Review of a minibinder against an ANR family transcriptional regulator

The target was an ANR family transcriptional regulator: MSLLLQRVECMKEYSRLAGLAEESELRGEWREAALLWEKAAEIGQQINHGEGAKERAESCLRNMRGQENDD

The starting binder had 90 residues: SISLRDFLKNSSPEEIDRWVDENSKSFQKAFLDFKKKIRKKFGDKRSERQLRRIFFGILKGALKTFGYQLKQGKSEKEADEAVEEYLKAL

Folding the sequences together gives this model.
């Protein structure tokens, strides 16, 4: 198992998951977006990335809680 | 489809450069994280274009180093070691 090949695959998967998370945010689907950002953060940790994704996941959870409180 | 290992082993440096350029969207989010880290650590003195050139230049160099080792009959472990030496030299 090559470290370089793993890092490249992680970068590609990170970008894919982050893109899906952004699409979910645009639809207002904050729970789905938060889960996708958390998965992206996990992948990013393997390549010393993902702090931004972790922050975005937390932001999505706050938005979700705000929606739930508008009842 | 062809694995990334086989692609790197069988492609010229110019083909590897082109592959990275053509697939840059797959690395865009990693680049954005790299940009944030550099600006946070060293301040914001370099343009986005300069930081992009650095990030993708490092990626291209690492892939070419890895591919060259495989072309010489080296193992993936040996190729990874050569990449680490390349990164230390930057």
């Amino acid at each position: 198992m090559s470290l370089l090949l793993q890092r490249v695959e992680c970068m590609k998967e990170y970008s894919r998951l982050a893109g899906l998370a952004e699409e979910s945010e645009l639809r207002g689907e904050w729970r789905e977006a938060a889960l996708l950002w958390e998965k992206a953060a996990e992948i990013g940790q393997q390549i010393n990335h993902g702090e931004g994704a972790k922050e975005r996941a937390e932001s999505c959870l706050r938005n979700m809680r705000g929606q739930e409180n508008d009842d | 489809s062809i694995s990334l290992r086989d692609f790197l082993k069988n492609s010229s440096p110019e083909e590897i450069d082109r592959w990275v350029d053509e697939n840059s969207k797959s690395f865009q989010k990693a680049f954005l994280d790299f940009k944030k880290k550099i600006r946070k650590k060293f301040g914001d003195k370099r343009s986005e274009r300069q930081l992009r050139r650095i990030f993708f230049g490092i990626l291209k160099g690492a892939l070419k180093t890895f591919g060259y080792q495989l072309k010489q009959g080296k193992s993936e472990k040996e190729a990874d070691e050569a990449v680490e030496e390349y990164l230390k030299a930057l």

All structures and changes in binding were predicted computationally, and none was confirmed by measurement.

For binding to the target, the paired binder mutations D33S and F34W were predicted to be beneficial. On helix 2, serine still lay against target Y14 but gave up the aspartate's hydrogen bonds to Y14 and the G50 backbone. The larger tryptophan reached target H49, where phenylalanine had made no lasting contact, and binder F55 newly met target M11. Added packing may have outweighed the lost bonds, though neither mutation was tested alone. This mutant became the current lead.

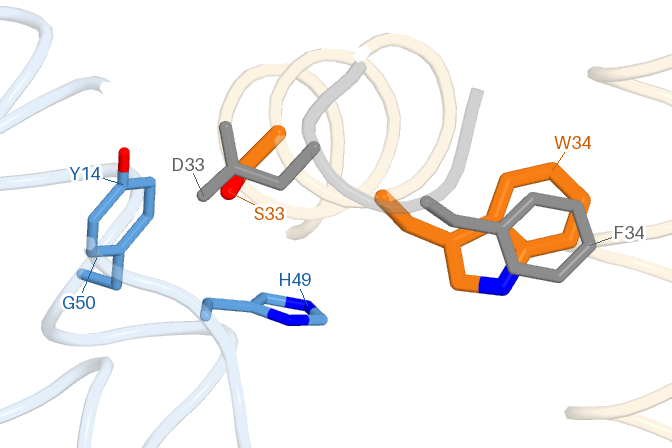
D33S and F34W with target Y14, H49 and G50, showing old side chains in gray, new ones in orange and target residues in blue. The close-ups each come from a single predicted structure, whose polar contacts are dashed; the text follows the consensus of the predictions, so the two can differ.

Weaker binding was computed for K29Y, A62R and F66L together. On helix 2, tyrosine replaced the lysine's salt bridge to target E22 with a hydrogen bond. On helix 3, R62 pressed against target L4 but brought a positive charge near target R7, while L66 kept target L4 and L5 and lost S2. Repulsion and reduced packing were both plausible costs, and the set was dropped.

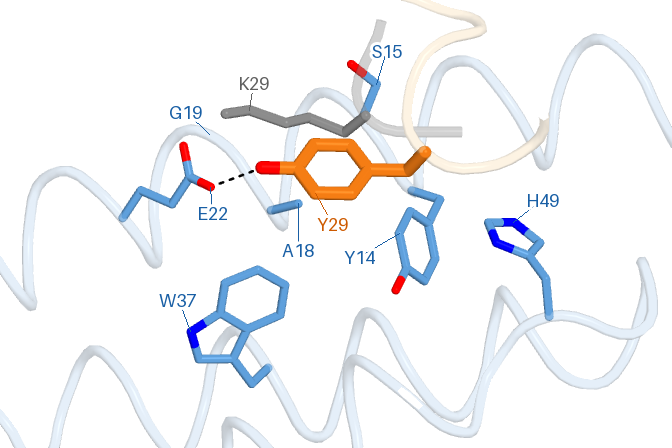
K29Y with target Y14, S15, A18, G19, E22, W37 and H49.

The next mutant carried E84P in helix 4, and the predicted outcome was an improvement. Proline removed a salt bridge to target R7 and made no stable contact of its own. Elsewhere, binder R5 met target L5, binder K29 packed against target E22, and binder S33 hydrogen-bonded to target H49, although binder V83 left target L4. Proline restricts the backbone and may have adjusted how the binder sat. E84P joined the current lead.

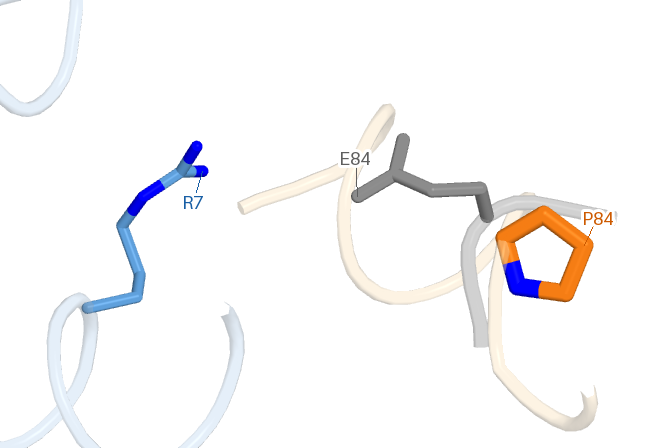
E84P with target R7.

According to the model, S33H probably impaired recognition of the target severely. Serine had fitted against target Y14 while hydrogen-bonding to H49 and the G50 backbone. Histidine only rested against H49, and binder K37 lost its bond to the target N48 backbone. The ring was probably too bulky for a site that had accommodated both serine and aspartate. S33 stayed.

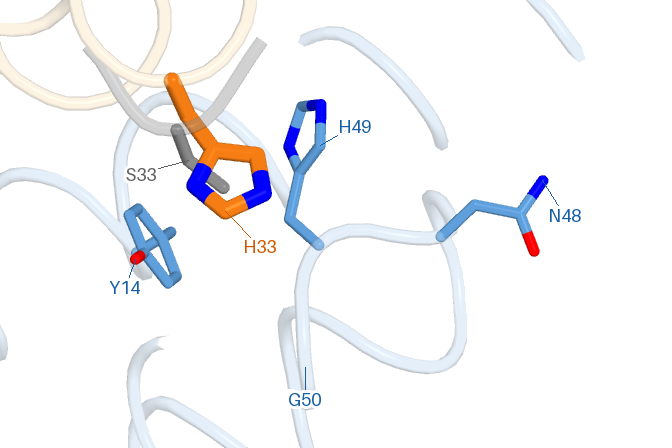
S33H with target Y14, N48, H49 and G50.

As a result of L63Q, a great deal of predicted affinity was lost. This helix 3 leucine had packed against target L4, and the mutant could not be placed reliably on the target, so its contacts were unknown. A polar amide presumably made a poor substitute in a hydrophobic patch, and leucine was retained.

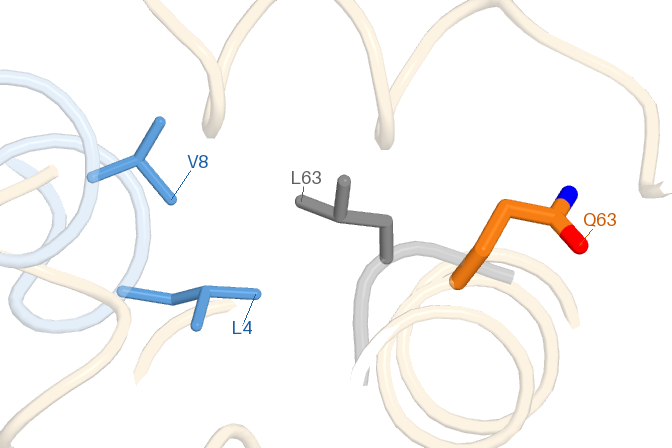
L63Q, laid onto the earlier design's pose, with target L4 and V8.

Introduced into the current lead, F27Q greatly loosened modelled binding. The helix 2 phenylalanine had covered target V8, M11 and K12. Glutamine kept V8 and M11 and hydrogen-bonded to the V8 backbone, but it lost K12, and binder S26 and K29 lost their backbone bonds to target S15. New contacts from binder L4 and W19 did not compensate. The ring appeared to help seat this stretch of helix, and it was kept.

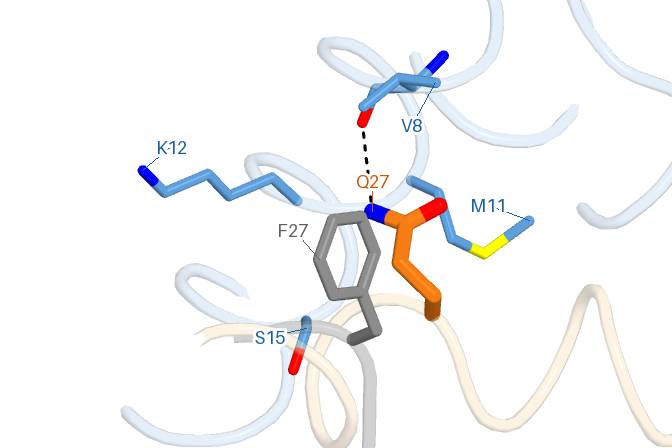
F27Q with target V8, M11, K12 and S15.

F55W, in helix 3, was predicted to be detrimental to binding. Both rings lay against target M11, so the extra bulk found no new partner, and binder K29 stopped packing against target E22. These small differences did not fully explain the decline. The current lead kept F55.

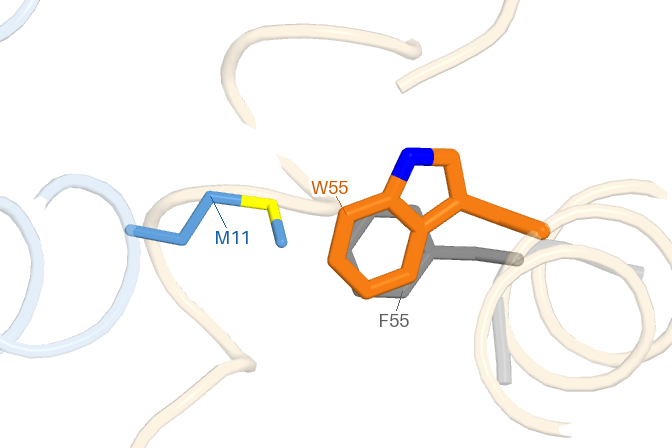
F55W with target M11.

For K29Y, K36R and I38Q, all in helix 2, the computation gave tighter binding. Y29 spread across target Y14, S15, A18, G19 and E22, with a hydrogen bond to E22 in place of the salt bridge. Binder K36 had only grazed target G52 and E55, whereas arginine, with its broad charged tip, packed against G52 and formed a salt bridge with E55. Position 38 had no lasting target contact before or after. All three mutations entered the current lead, with their separate contributions unresolved.

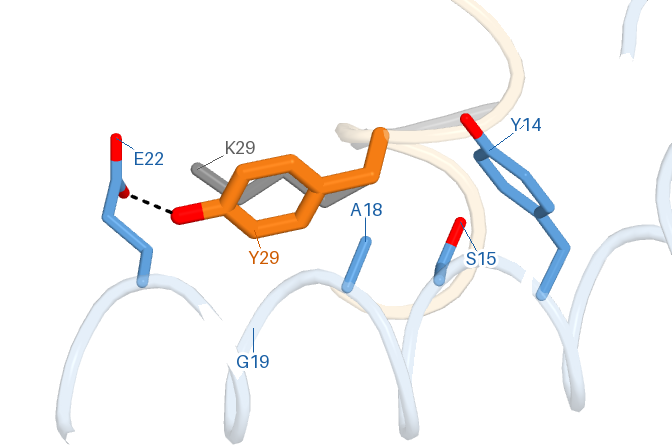
K29Y with target Y14, S15, A18, G19 and E22.

The binder next received S26D and A30P, and predicted binding declined steeply. D26 added contact with target K12. P30 touched target M11 and Y14 but lost the alanine's backbone bond to S15. Binder Y29 also lost its bond to that serine, while binder S33 and W34 stopped packing against target Y14 and H49, respectively. Proline lacks a backbone amide hydrogen and may have distorted this part of helix 2, though S26D could have contributed. Neither was kept.

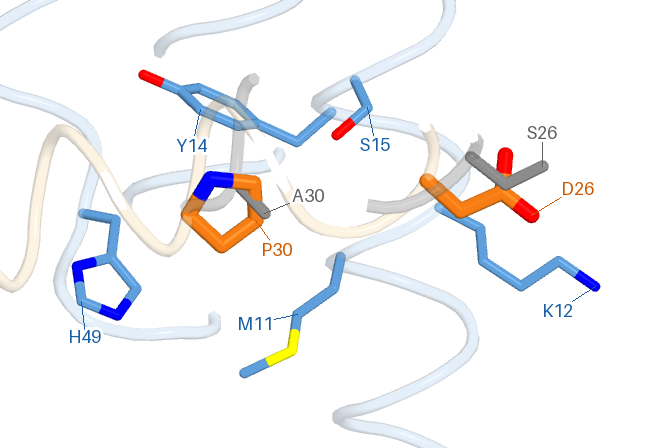
A30P and S26D with target M11, K12, Y14, S15 and H49.

In the model, Q28H probably left recognition of the target intact. Glutamine and histidine both merely brushed target S15, which suggested that this helix 2 position was peripheral. Binder W34 lost its contact with target H49 at no evident cost. The current lead was unchanged.

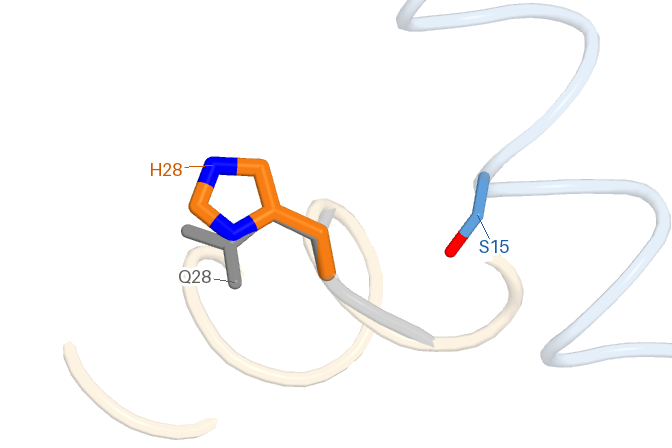
Q28H with target S15.

With Q72K in helix 3 and P84E in helix 4, predicted affinity fell sharply. Position 72 made no stable target contact in either form, and the restored glutamate only skimmed target L3 without recovering its salt bridge to R7. Binder F55, A62 and L87 lost contact with target M11, L4 and L3, respectively. This fitted an indirect role for P84 in positioning the binder, although an effect of Q72K could not be excluded. Both mutations were discarded.

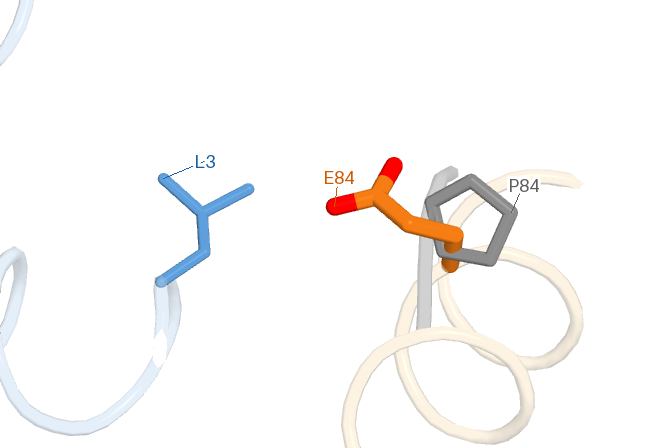
P84E with target L3.

Built into the current lead, L59A, L63F and L87R loosened computed binding by a wide margin. On helix 3, A59 gave up light contacts with target V8 and M11, while F63 reached target V8 as well as L4. On helix 4, L87 had packed against target L3, L4 and R7, with a backbone bond to R7, but arginine scarcely reached L3 and R7. Binder F27 also lost target V8 and K12. A positive charge probably suited this surface of leucines and arginine poorly, but the three effects were not separated. None was carried forward.

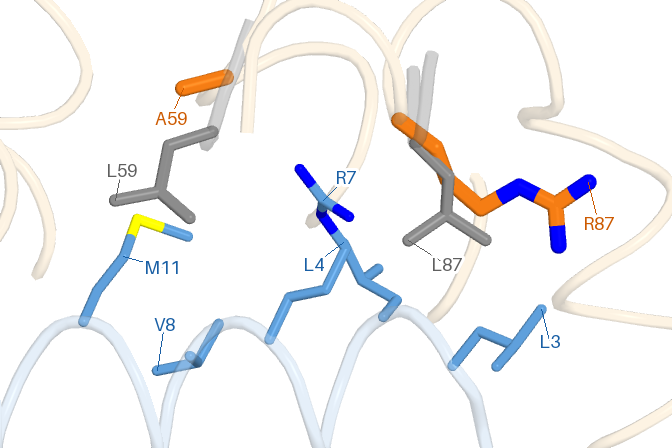
L87R and L59A with target L3, L4, R7, V8 and M11.

The helix 2 combination of S26G, Y29E and S33D was predicted to be about neutral for binding. G26 added a backbone-to-backbone bond with target K12, and D33 hydrogen-bonded to target Y14 and the backbones of G50 and G52. In contrast, E29 lost target G19 and set its negative charge near target E22, while binder W34 and R36 lost some packing. The new bonds may have offset these costs. The current lead remained as it was.

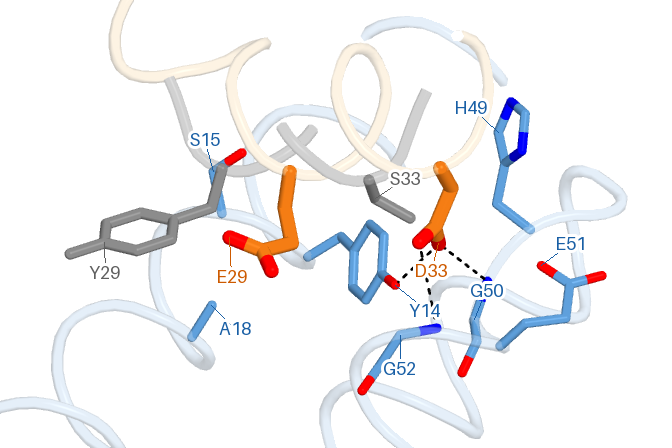
Y29E and S33D with target Y14, S15, A18, H49, G50, E51 and G52.

The computed result for L4Y, S33D and D80P was weaker binding. On helix 1, Y4 kept target L5 and V8, reached E9 and hydrogen-bonded to K12. D33 made the same bonds as in the previous mutant. On helix 4, D80 had hydrogen-bonded to target S2 and the backbones of L3 and L4, as an aspartate can when it caps the start of a helix. Proline merely touched S2. Loss of that cap was a likely cause, though it was not isolated, and the mutant was set aside.

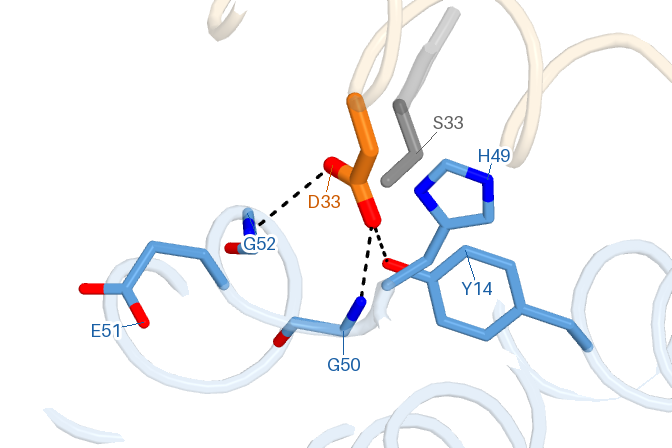
S33D with target Y14, H49, G50, E51 and G52.

K37T was then made in helix 2, and the modelled outcome was a decline in binding. The long lysine had reached a target loop, hydrogen-bonding to the N48 backbone and lying against H49. Threonine held neither contact, presumably because it was too short to span the gap. Lysine was retained.

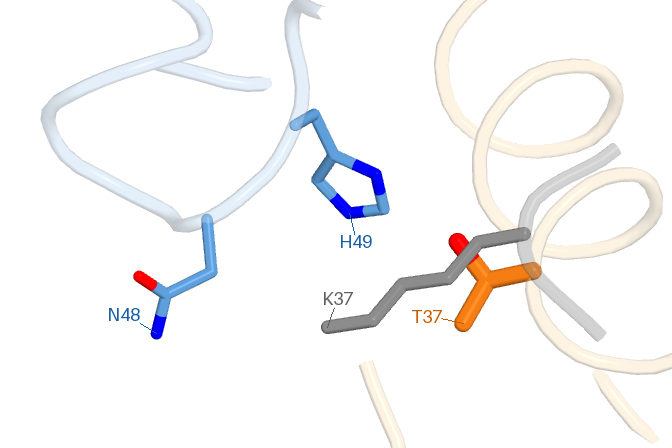
K37T with target N48 and H49.

By the model's account, Y29K, K35M and Q38I probably left recognition about the same. K29 covered the same target residues as tyrosine and restored the salt bridge to E22. Binder positions 35 and 38, also on helix 2, had no lasting target contact, and binder R36 stopped packing against target G52. Reversing K29Y and I38Q at no clear cost pointed to K36R as the source of their earlier shared gain, although K35M made the comparison imperfect. This mutant was not adopted.

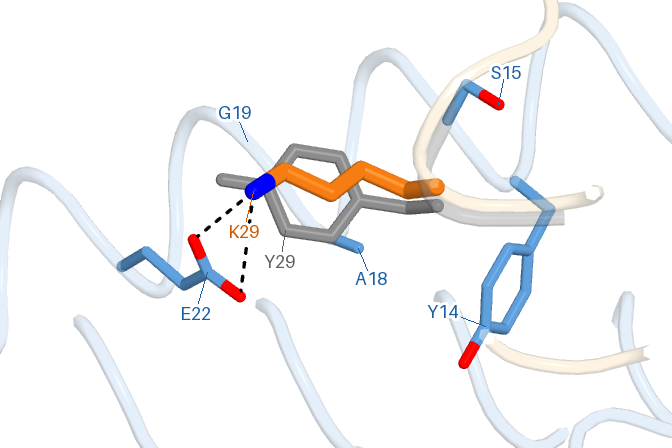
Y29K with target Y14, S15, A18, G19 and E22.

The best design overall carried K29Y, D33S, F34W, K36R, I38Q and E84P. It was predicted to bind far better than the starting binder, and its interface was modelled with confidence.

Its sequence was: SISLRDFLKNSSPEEIDRWVDENSKSFQYAFLSWKRKQRKKFGDKRSERQLRRIFFGILKGALKTFGYQLKQGKSEKEADEAVPEYLKAL

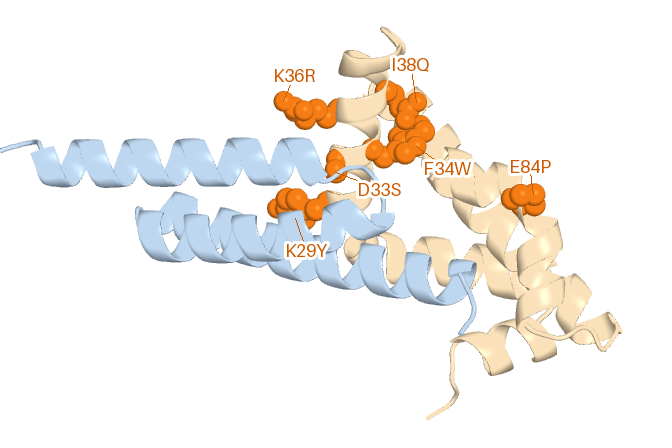
The whole final complex, with the target in pale blue, the binder in pale orange and side chains that differ from the start as orange spheres.

Taken together, the predictions favored hydrophobic cover for target L3, L4, L5, V8 and M11. The clearest evidence was for phenylalanine at binder position 27 and leucine at 63, where glutamine alone was very costly. Binder L4, F55, F66 and L87 completed this surface, with phenylalanine preferred to tryptophan at 55. On helix 4, the predictions favored proline at 84 and, less certainly, an aspartate at 80 to cap the target helix.

Along binder helix 2, they favored alanine at 30 and a small polar residue at 33, either serine or, in some combinations, aspartate. Position 29 suited tyrosine or lysine, each able to lie along the target helix and pair with target E22. Long basic side chains were favored at 36 and 37, with arginine reaching target E55 and lysine reaching target N48 and H49. The contact from binder W34 appeared dispensable. Beyond polar residues in the hydrophobic patch, the predictions argued against a bulky ring at binder position 33 and a short side chain at 37. On the weaker evidence of combined mutations, they also argued against proline at 30 or 80, and against arginine at 62 or 87 near target R7.